# Mutations in a minibinder against Mediator subunit 18

The target was Mediator of RNA polymerase II transcription subunit 18, from Aedes aegypti.

Target sequence: MTTSATPMAAVDLLQQALNSNIIPNQEYLLQGSILDSAAEHLLHRLRGLCDNVDTGPEAFADYEMCLSLKVPNEKTPVMTVRVRKAQDTDAPYQLRYIGQPELGDRNRPTLVRSSLDIACTPHVVDFLTEMGFRVDFEYITKGYMFRKGRMKVTVSKIFKVNSSEPISQSYLVELSVLAPTGQDVIADDMRIFAEQLKPLVQLEKIDYKRFAQMP

Starting minibinder: SARRRRIRRFARRLFKRLRALLLKLLKNSGKISKRRQRRARRFLRLARIAVEIADALEAQEEGGDEEENDRIMEMAEELVAELIIKATMIVLAV

Backbone model:
Amino acid sequence: MTTSATPMAAVDLLQQALNSNIIPNQEYLLQGSILDSAAEHLLHRLRGLCDNVDTGPEAFADYEMCLSLKVPNEKTPVMTVRVRKAQDTDAPYQLRYIGQPELGDRNRPTLVRSSLDIACTPHVVDFLTEMGFRVDFEYITKGYMFRKGRMKVTVSKIFKVNSSEPISQSYLVELSVLAPTGQDVIADDMRIFAEQLKPLVQLEKIDYKRFAQMP
Amino acid sequence: SARRRRIRRFARRLFKRLRALLLKLLKNSGKISKRRQRRARRFLRLARIAVEIADALEAQEEGGDEEENDRIMEMAEELVAELIIKATMIVLAV
């Protein structure tokens, strides 16, 4: 009751708590898509451009679940997270929190947003559900991952859970960098690399998640 | 407005859920390290403060400074994300 009688004192405590130190990475992102018929050509080009490893590009098959926390009768969620579990390894569950893009980022050559990845126990879904999160959708992502220095390129296809049929006749191509602080050179390096993939794929700054936007 | 009342009730309910989860964690404290126990108690206090803010705003809904109340609620929503992330790290991180 004393705190409710002095809202400004409570605001000061809240501001102090908001200054608590969580330091998420910054994610720089470019995205594109290609038709199935073009995928082998792009993969061949990526093998030539990206860092070589003895075993070739890393294949992956991940289960992903997107969860959101919404106020009743509001369309925009308060918070959205993703839970990922590799299906082909015993790696732990991963919780990914993605913040809103920075204000004024329309002038940047790439999408820039904060992100935080946390390796978690399998209880993460139950915890989120108890907090009031609801599952928006879930899917399997299968594809290949390449690296060039700090840059990561994935070429992947989305499948419904428990189905061998893909959601679309295309592959998603993502070029990303994670860095602890924003640096202008990162976006330039990404643009230069993206030009080397033309005309096989055009990577662009996209302000929405095309494969994840289900009603 | 009715929308603001829904948002405030939602935030209050969410902070209470977070508080309940942290209390449950502390009752089973043998399952977590002492460092995680200290962090959980710290965030339990923050969750209590957030509930008090939501209660204060609900009590003065009519006739209050709407711009100031909206600012306070915006800050409370940002705190929710931070508290959920930190609670996840305390309870679930490997």

Every structure and binding outcome described here was predicted by computation, and none was measured in an experiment.

## 1. Mutant L79Y

L79Y, in the binder's third helix, ranked level with the starting design, which remained the running best. The leucine had rested against target Leu14 and Leu18. Tyrosine kept the latter, reached target Ser20 and hydrogen-bonded to Gln15, while the binder's second helix lost contact with target Leu13 and Ala17. These changes may have offset one another.

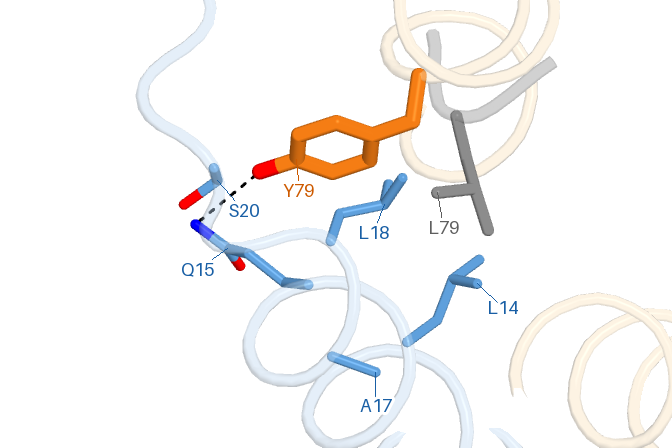
L79Y near target Leu14, Gln15, Leu18 and Ser20, with the old side chain gray, the new one orange and target residues blue. Here and below, any dashes link polar atoms that lie close in one sampled model; only those that persist from model to model count as bonds in the text.

## 2. Mutant L21K

The predicted effect of L21K, in the first helix, was neutral, and it was set aside. Leucine had lain against target Phe127, Glu130 and Met131. Lysine still met the aromatic ring and formed a salt bridge with the glutamate but left the methionine, apparently an even trade of nonpolar contact for charge pairing.

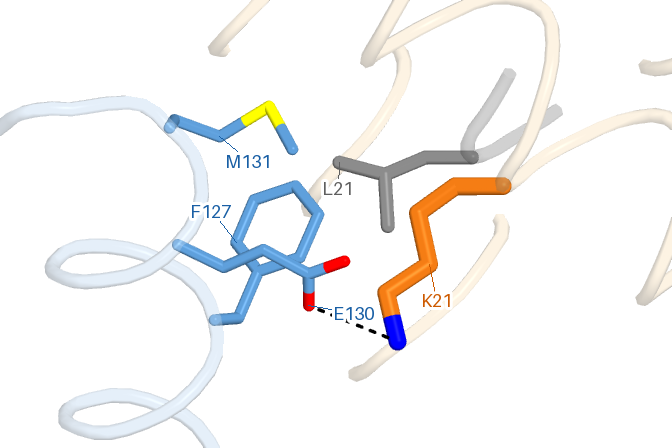
L21K beside target Phe127, Glu130 and Met131.

## 3. Mutant M75Q

M75Q, in the third helix, gave a predicted loss and was dropped. Both side chains touched target Val11, so the contact alone did not explain the difference. Glutamine is similar in length to methionine but ends in a polar amide, which probably suited this nonpolar part of the target helix less well.

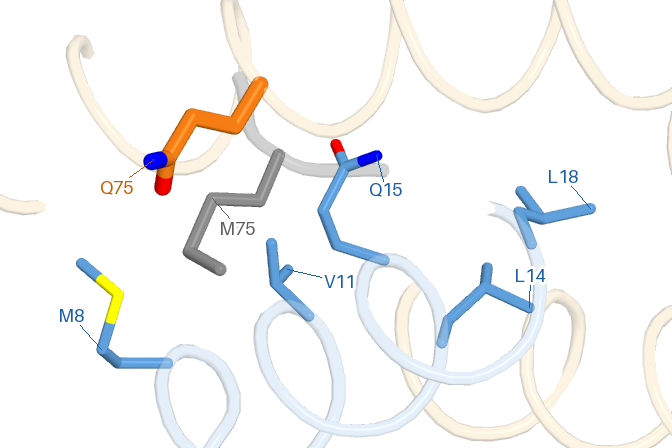
M75Q with target Met8, Val11, Leu14, Gln15 and Leu18.

## 4. Mutant L14R

L14R, in the binder's first helix, left the ranking unchanged and was not kept. Arginine preserved the leucine's contacts with target Leu69 and Met131 and added a hydrogen bond to that methionine's backbone. Its hydrocarbon stem may have stood in for leucine, with the bond merely repaying the cost of partly shielding a charge from water.

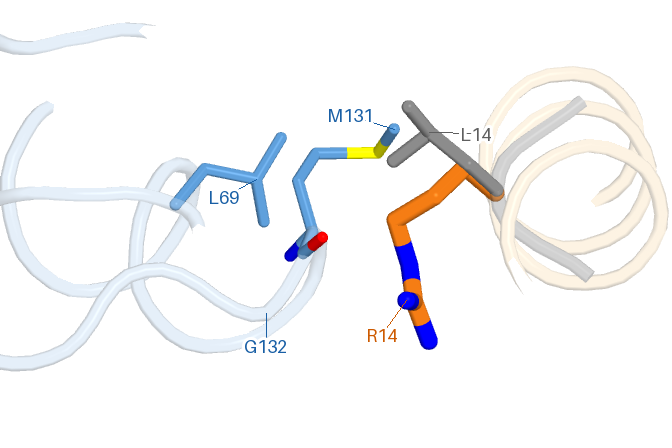
L14R next to target Leu69, Met131 and Gly132.

## 5. Mutant E77L

E77L, in the third helix, produced a large predicted gain and became the running best. Glutamate had found no stable partner on the target, whereas leucine settled against Val78 in a target strand. Farther along the helix, binder Ile85 reached target Val81 and binder Met89 reached target Leu116, although binder Ile84 lost target Met79 and Phe133.

The likely explanation was that leucine covered a hydrophobic surface that a carboxylate, which is costly to strip of water, could not use.

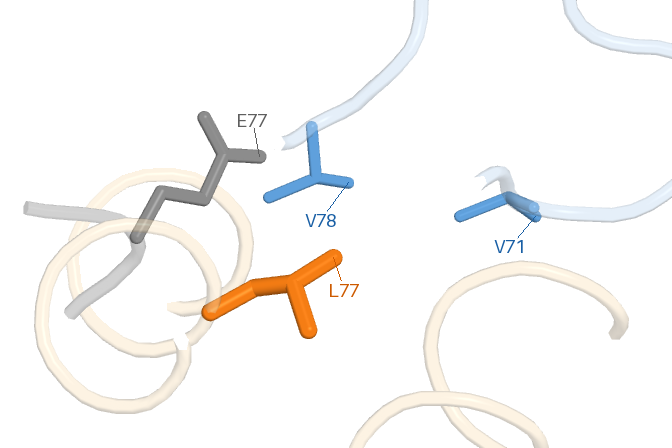
E77L with target Val71 and Val78.

## 6. Mutant E78Q

Added to the E77L design, E78Q made no appreciable predicted difference, so the running best stood. This third-helix glutamate had only grazed target Val78 and Met79. Glutamine, whose amide can donate a hydrogen bond, formed one with the valine's backbone. Such bonds replace bonds to water, which may be why it brought no net advantage.

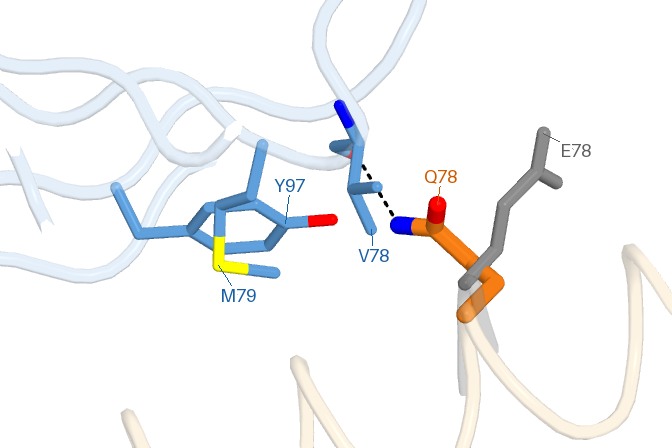
E78Q near target Val78, Met79 and Tyr97.

## 7. Mutant L92Y

L92Y, at the end of the third helix, ranked alongside the running best and was not adopted. Both residues sat against target His123, Val124 and Phe127, and both made a main-chain hydrogen bond with the backbone of target Thr121. The site seemed to have room for a ring without rewarding the extra bulk.

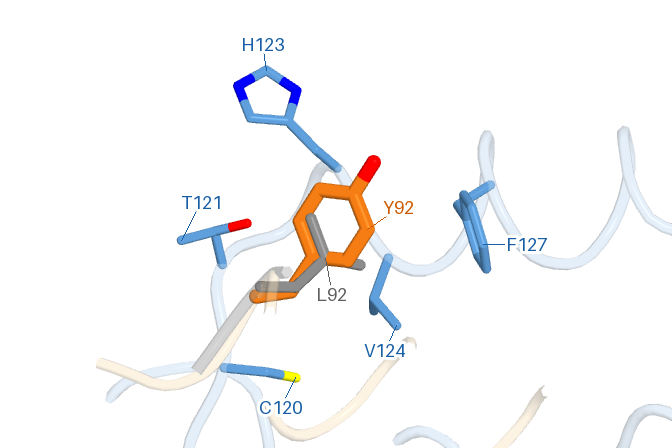
L92Y among target Thr121, His123, Val124 and Phe127.

## 8. Mutant L77K

L77K was computed to be unfavorable, and leucine stayed. Lysine still touched target Val78, but the binder shifted on the target, and binder Arg6 lost its salt bridge to target Glu74 and its hydrogen bond to the backbone of Pro72. With both glutamate and lysine ranking below leucine, binder position 77 appeared to favor a nonpolar side chain over either charge.

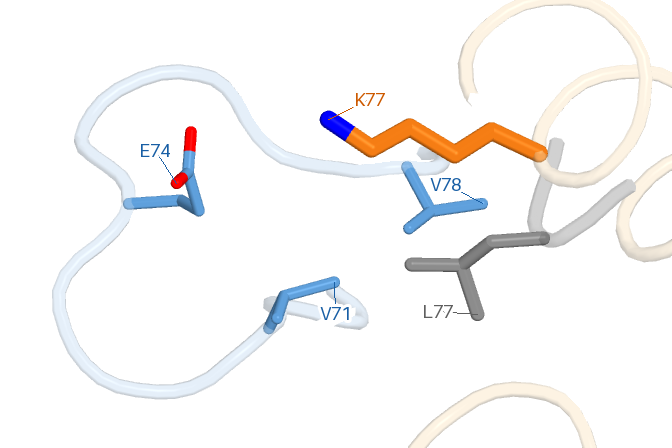
L77K with target Val71, Glu74 and Val78.

## 9. Mutant I49R, I72A, E78K

Together, I49R, I72A and E78K had a neutral predicted effect, and none was retained. In the second helix, binder Arg49 kept the isoleucine's contact with target Leu14 but not Ala10. In the third, binder Ala72 still met target Pro7 and Met8 despite its small size, and binder Lys78 leaned on target Val78, which glutamate had only skimmed. Each mutation may have been harmless, or their effects may have cancelled.

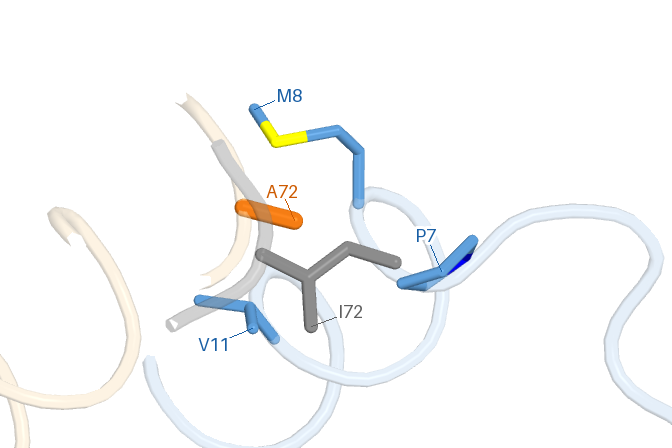
I72A beside target Pro7, Met8 and Val11.

## 10. Mutant A50E

A50E, in the second helix, ranked neither higher nor lower and was left out. Alanine and glutamate alike made only glancing contact with target Leu14. The position probably lay far enough toward the edge of the interface for a charge to remain in water.

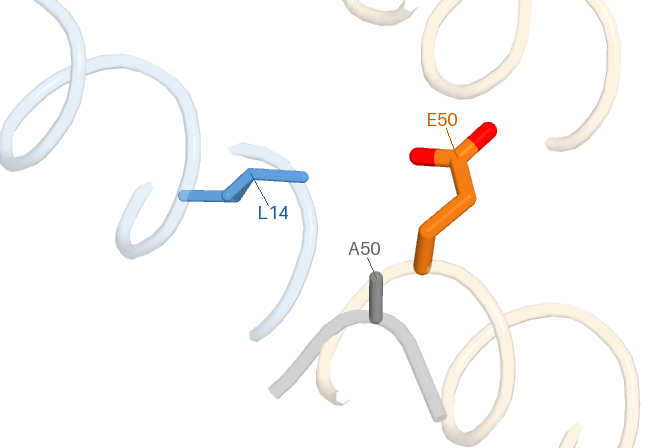
A50E near target Leu14.

## 11. Mutant L21K, E78Q, A93Q

The combination of L21K, E78Q and A93Q gave a slight predicted gain, and all three joined E77L in the running best. Binder Lys21 again exchanged target Met131 for a salt bridge with Glu130, and binder Gln78 again bonded to the backbone of target Val78. In the binder's terminal loop, Gln93 lay against target Ile118, which alanine had hardly reached.

L21K and E78Q had each been neutral alone, but A93Q was never tried separately, so the gain could not be assigned to any one mutation.

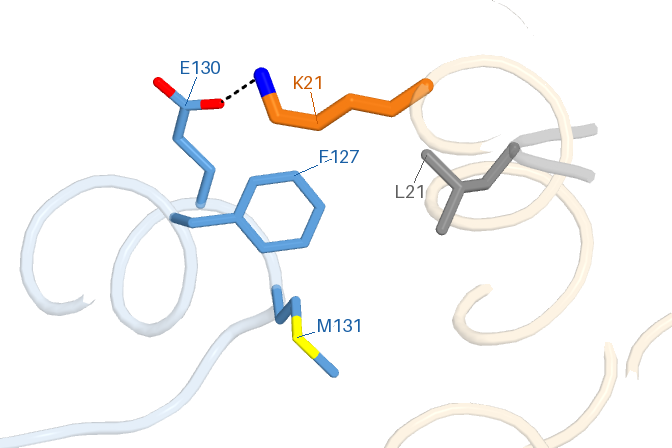
L21K with target Phe127, Glu130 and Met131.

## 12. Mutant L79Y

On this new background, L79Y was again computed to be neutral and was not carried forward. Leucine now touched target Val11, Leu14 and Gln15, while tyrosine lay against target Leu14 and Leu18 and hydrogen-bonded to Gln15. As in the first mutant, the extra bond did not lift the ranking.

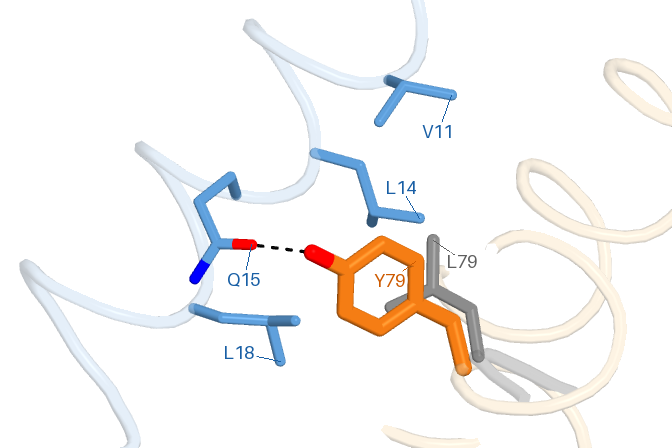
L79Y along target Val11, Leu14, Gln15 and Leu18.

## 13. Mutant I7F

I7F, in the first helix, brought no predicted change, so isoleucine remained. It had only brushed target Val71, whereas the larger ring made fuller contact with both Val71 and Glu74 in that target loop. Losses elsewhere, including that between binder Leu14 and target Leu69, may have balanced this.

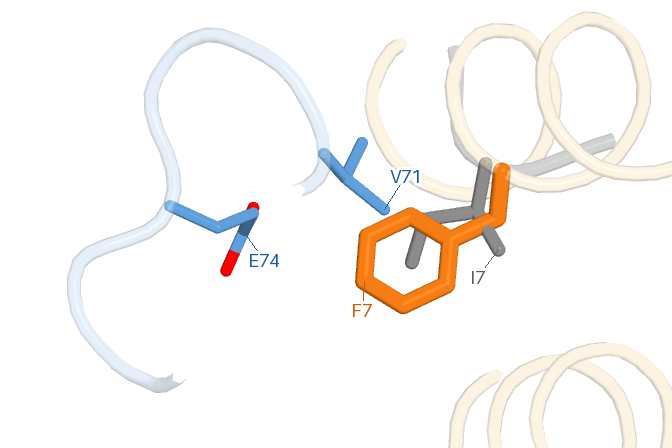
I7F beside target Val71 and Glu74.

## 14. Mutant Q60L

Q60L, in a binder loop, ranked about the same as the running best and was passed over. Glutamine had been in marginal contact with target Pro7, and leucine had no lasting partner. Added hydrophobicity presumably offered little without a target surface to cover.

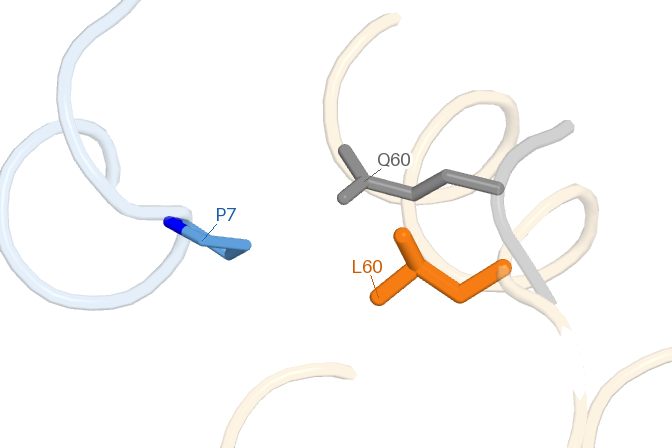
Q60L and target Pro7.

## 15. Mutant F10I

The predicted effect of F10I, in the first helix, was positive, and it entered the running best. Phenylalanine had spread across target Leu69, Lys70, Val71 and Pro72, of which isoleucine kept only Val71. Nearby, binder Ile7 gained target Val71 and Glu74, and binder Phe15 gained target Val78, while binder Arg6 lost its polar links to the target loop.

The smaller side chain may have let the helix seat differently. A residue's own contacts were thus a poor guide to how the whole design fared.

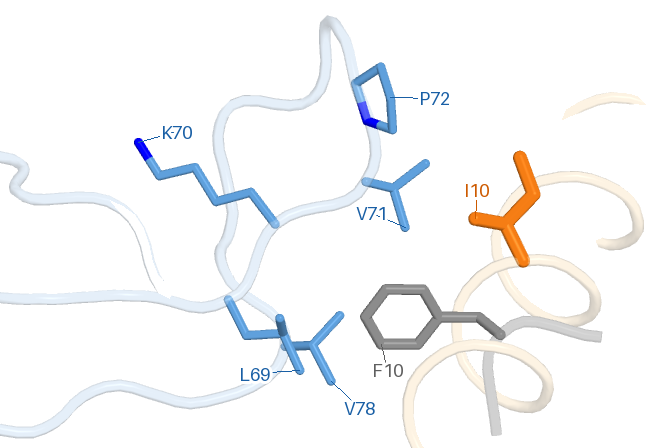
F10I with target Leu69, Lys70, Val71, Pro72 and Val78.

## 16. Mutant L83S

L83S, in the third helix, ranked slightly higher and was carried forward. Neither leucine nor serine did more than graze target Ile22, so local contacts did not explain the result. Elsewhere, binder Leu18 gained target Leu69 and binder Met75 gained target Leu14 and Gln15, while other contacts lapsed, suggesting that the effect was indirect.

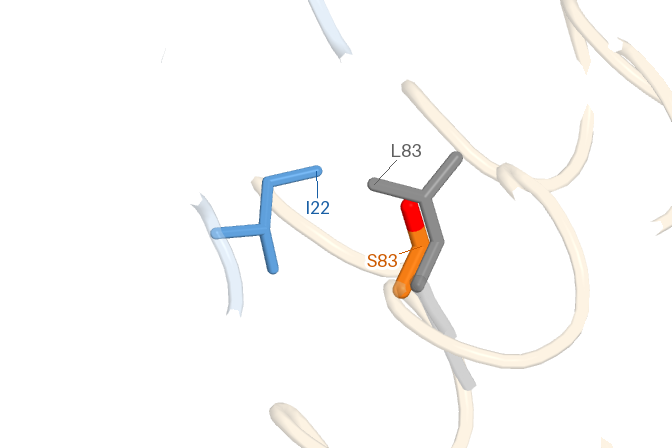
L83S near target Ile22.

## 17. Mutant L79I, M89F, L92V

L79I, M89F and L92V, all in the third helix, together caused a large predicted loss and were discarded. Binder Ile79 kept target Leu14 but exchanged Ala17 and Leu18 for Val11. Binder Phe89 retained target Leu95, Leu116 and Ile118 and added Asp117, but lost the methionine's contacts with Arg96 and Tyr97. Binder Val92 kept target Phe127 and the backbone bond to Thr121.

The binder also moved, and its Phe15 left target Val78 and Met79. A rigid ring and two beta-branched residues may have fitted less well despite being hydrophobic, but no single mutation could be blamed.

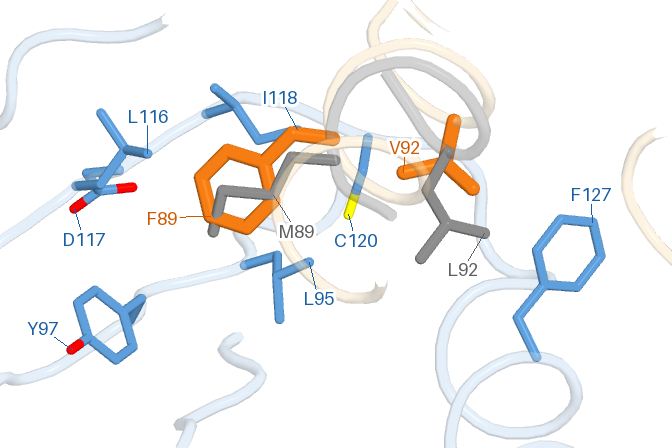
M89F and L92V among target Leu95, Tyr97, Leu116, Ile118, Cys120 and Phe127.

## 18. Mutant L79R

L79R had no clear predicted effect, and the running best was unchanged. Arginine kept the leucine's contacts with target Leu14 and Leu18, gave up Ala17 and hydrogen-bonded to Gln15. Like tyrosine, it seemed able to lay a nonpolar portion along the target helix while its tip found a polar partner.

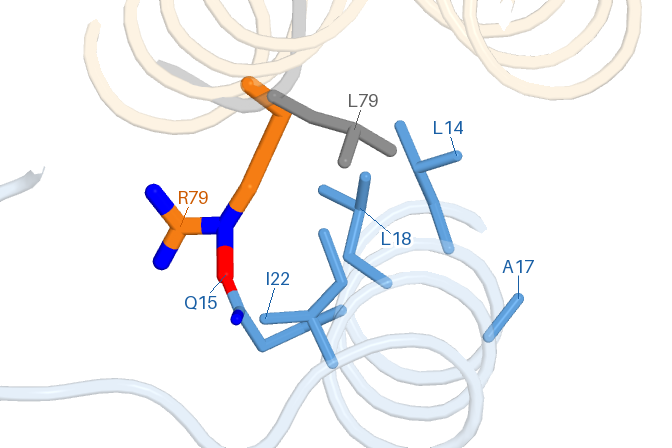
L79R with target Leu14, Gln15, Ala17 and Leu18.

## 19. Mutant L79M

L79M ranked on a par with the running best and was not taken up. Methionine touched target Val11, Leu14, Gln15 and Leu18, losing the leucine's contact with Ala17, and the binder changed its placement. Since tyrosine, arginine and methionine had each matched leucine, binder position 79 appeared tolerant of varied large side chains.

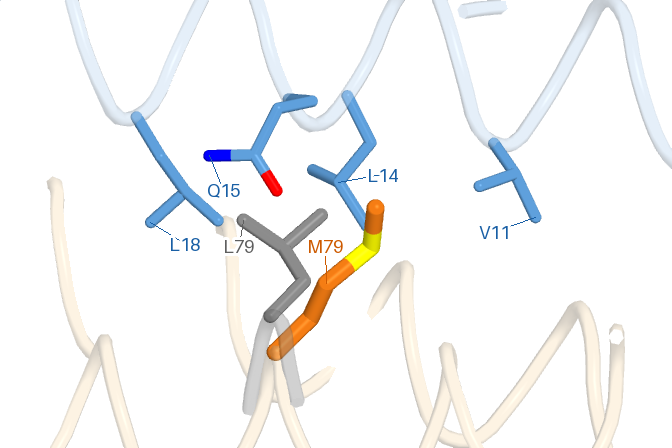
L79M near target Val11, Leu14, Gln15 and Leu18, with the old binder superimposed on the new pose.

## The resulting design

The best design overall was mutant 16, which carried F10I, L21K, E77L, E78Q, L83S and A93Q. It ranked far higher than the start, and its interface was predicted with confidence.

Final sequence: SARRRRIRRIARRLFKRLRAKLLKLLKNSGKISKRRQRRARRFLRLARIAVEIADALEAQEEGGDEEENDRIMEMALQLVAESIIKATMIVLQV

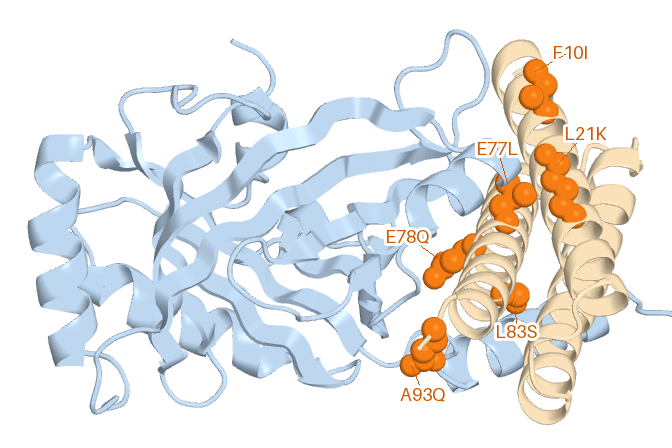
The whole final complex, with the target pale blue, the binder pale orange and side chains that differ from the start as orange spheres.

## What the predictions favored for this target

The predictions favored a mainly hydrophobic interface. Binder Ile53, Met75 and Leu79 covered the target helix around Leu14. Binder Ile85 and Met89 lay on target strands bearing Met79, Leu95, Tyr97, Leu116 and Ile118. The binder's first helix used Ile10, Leu14, Phe15, Leu18 and Leu22 to cover target Leu69, Val71, Val78, Phe127 and Met131. Polar links included salt bridges from binder Arg3 and Arg6 to target Glu74, and backbone bonds from binder Leu92 and Val94 to target Thr121 and Ala119.

The clearest preference was for leucine at binder position 77, although its contact with target Val78 was not a steady feature of the final model. On the binder, methionine was also favored over glutamine at 75, isoleucine over phenylalanine at 10 and, slightly, serine over leucine at 83. Lys21, Gln78 and Gln93 were slightly favorable as a group. Position 79 accepted several large side chains, and 92 accepted leucine or tyrosine.

The predictions argued against a charge at binder position 77, an amide at 75 and the combination of Ile79, Phe89 and Val92. Single mutations whose new side chain added a hydrogen bond or salt bridge left the ranking level, so well-fitted nonpolar contact appeared the more promising route to stronger predicted binding.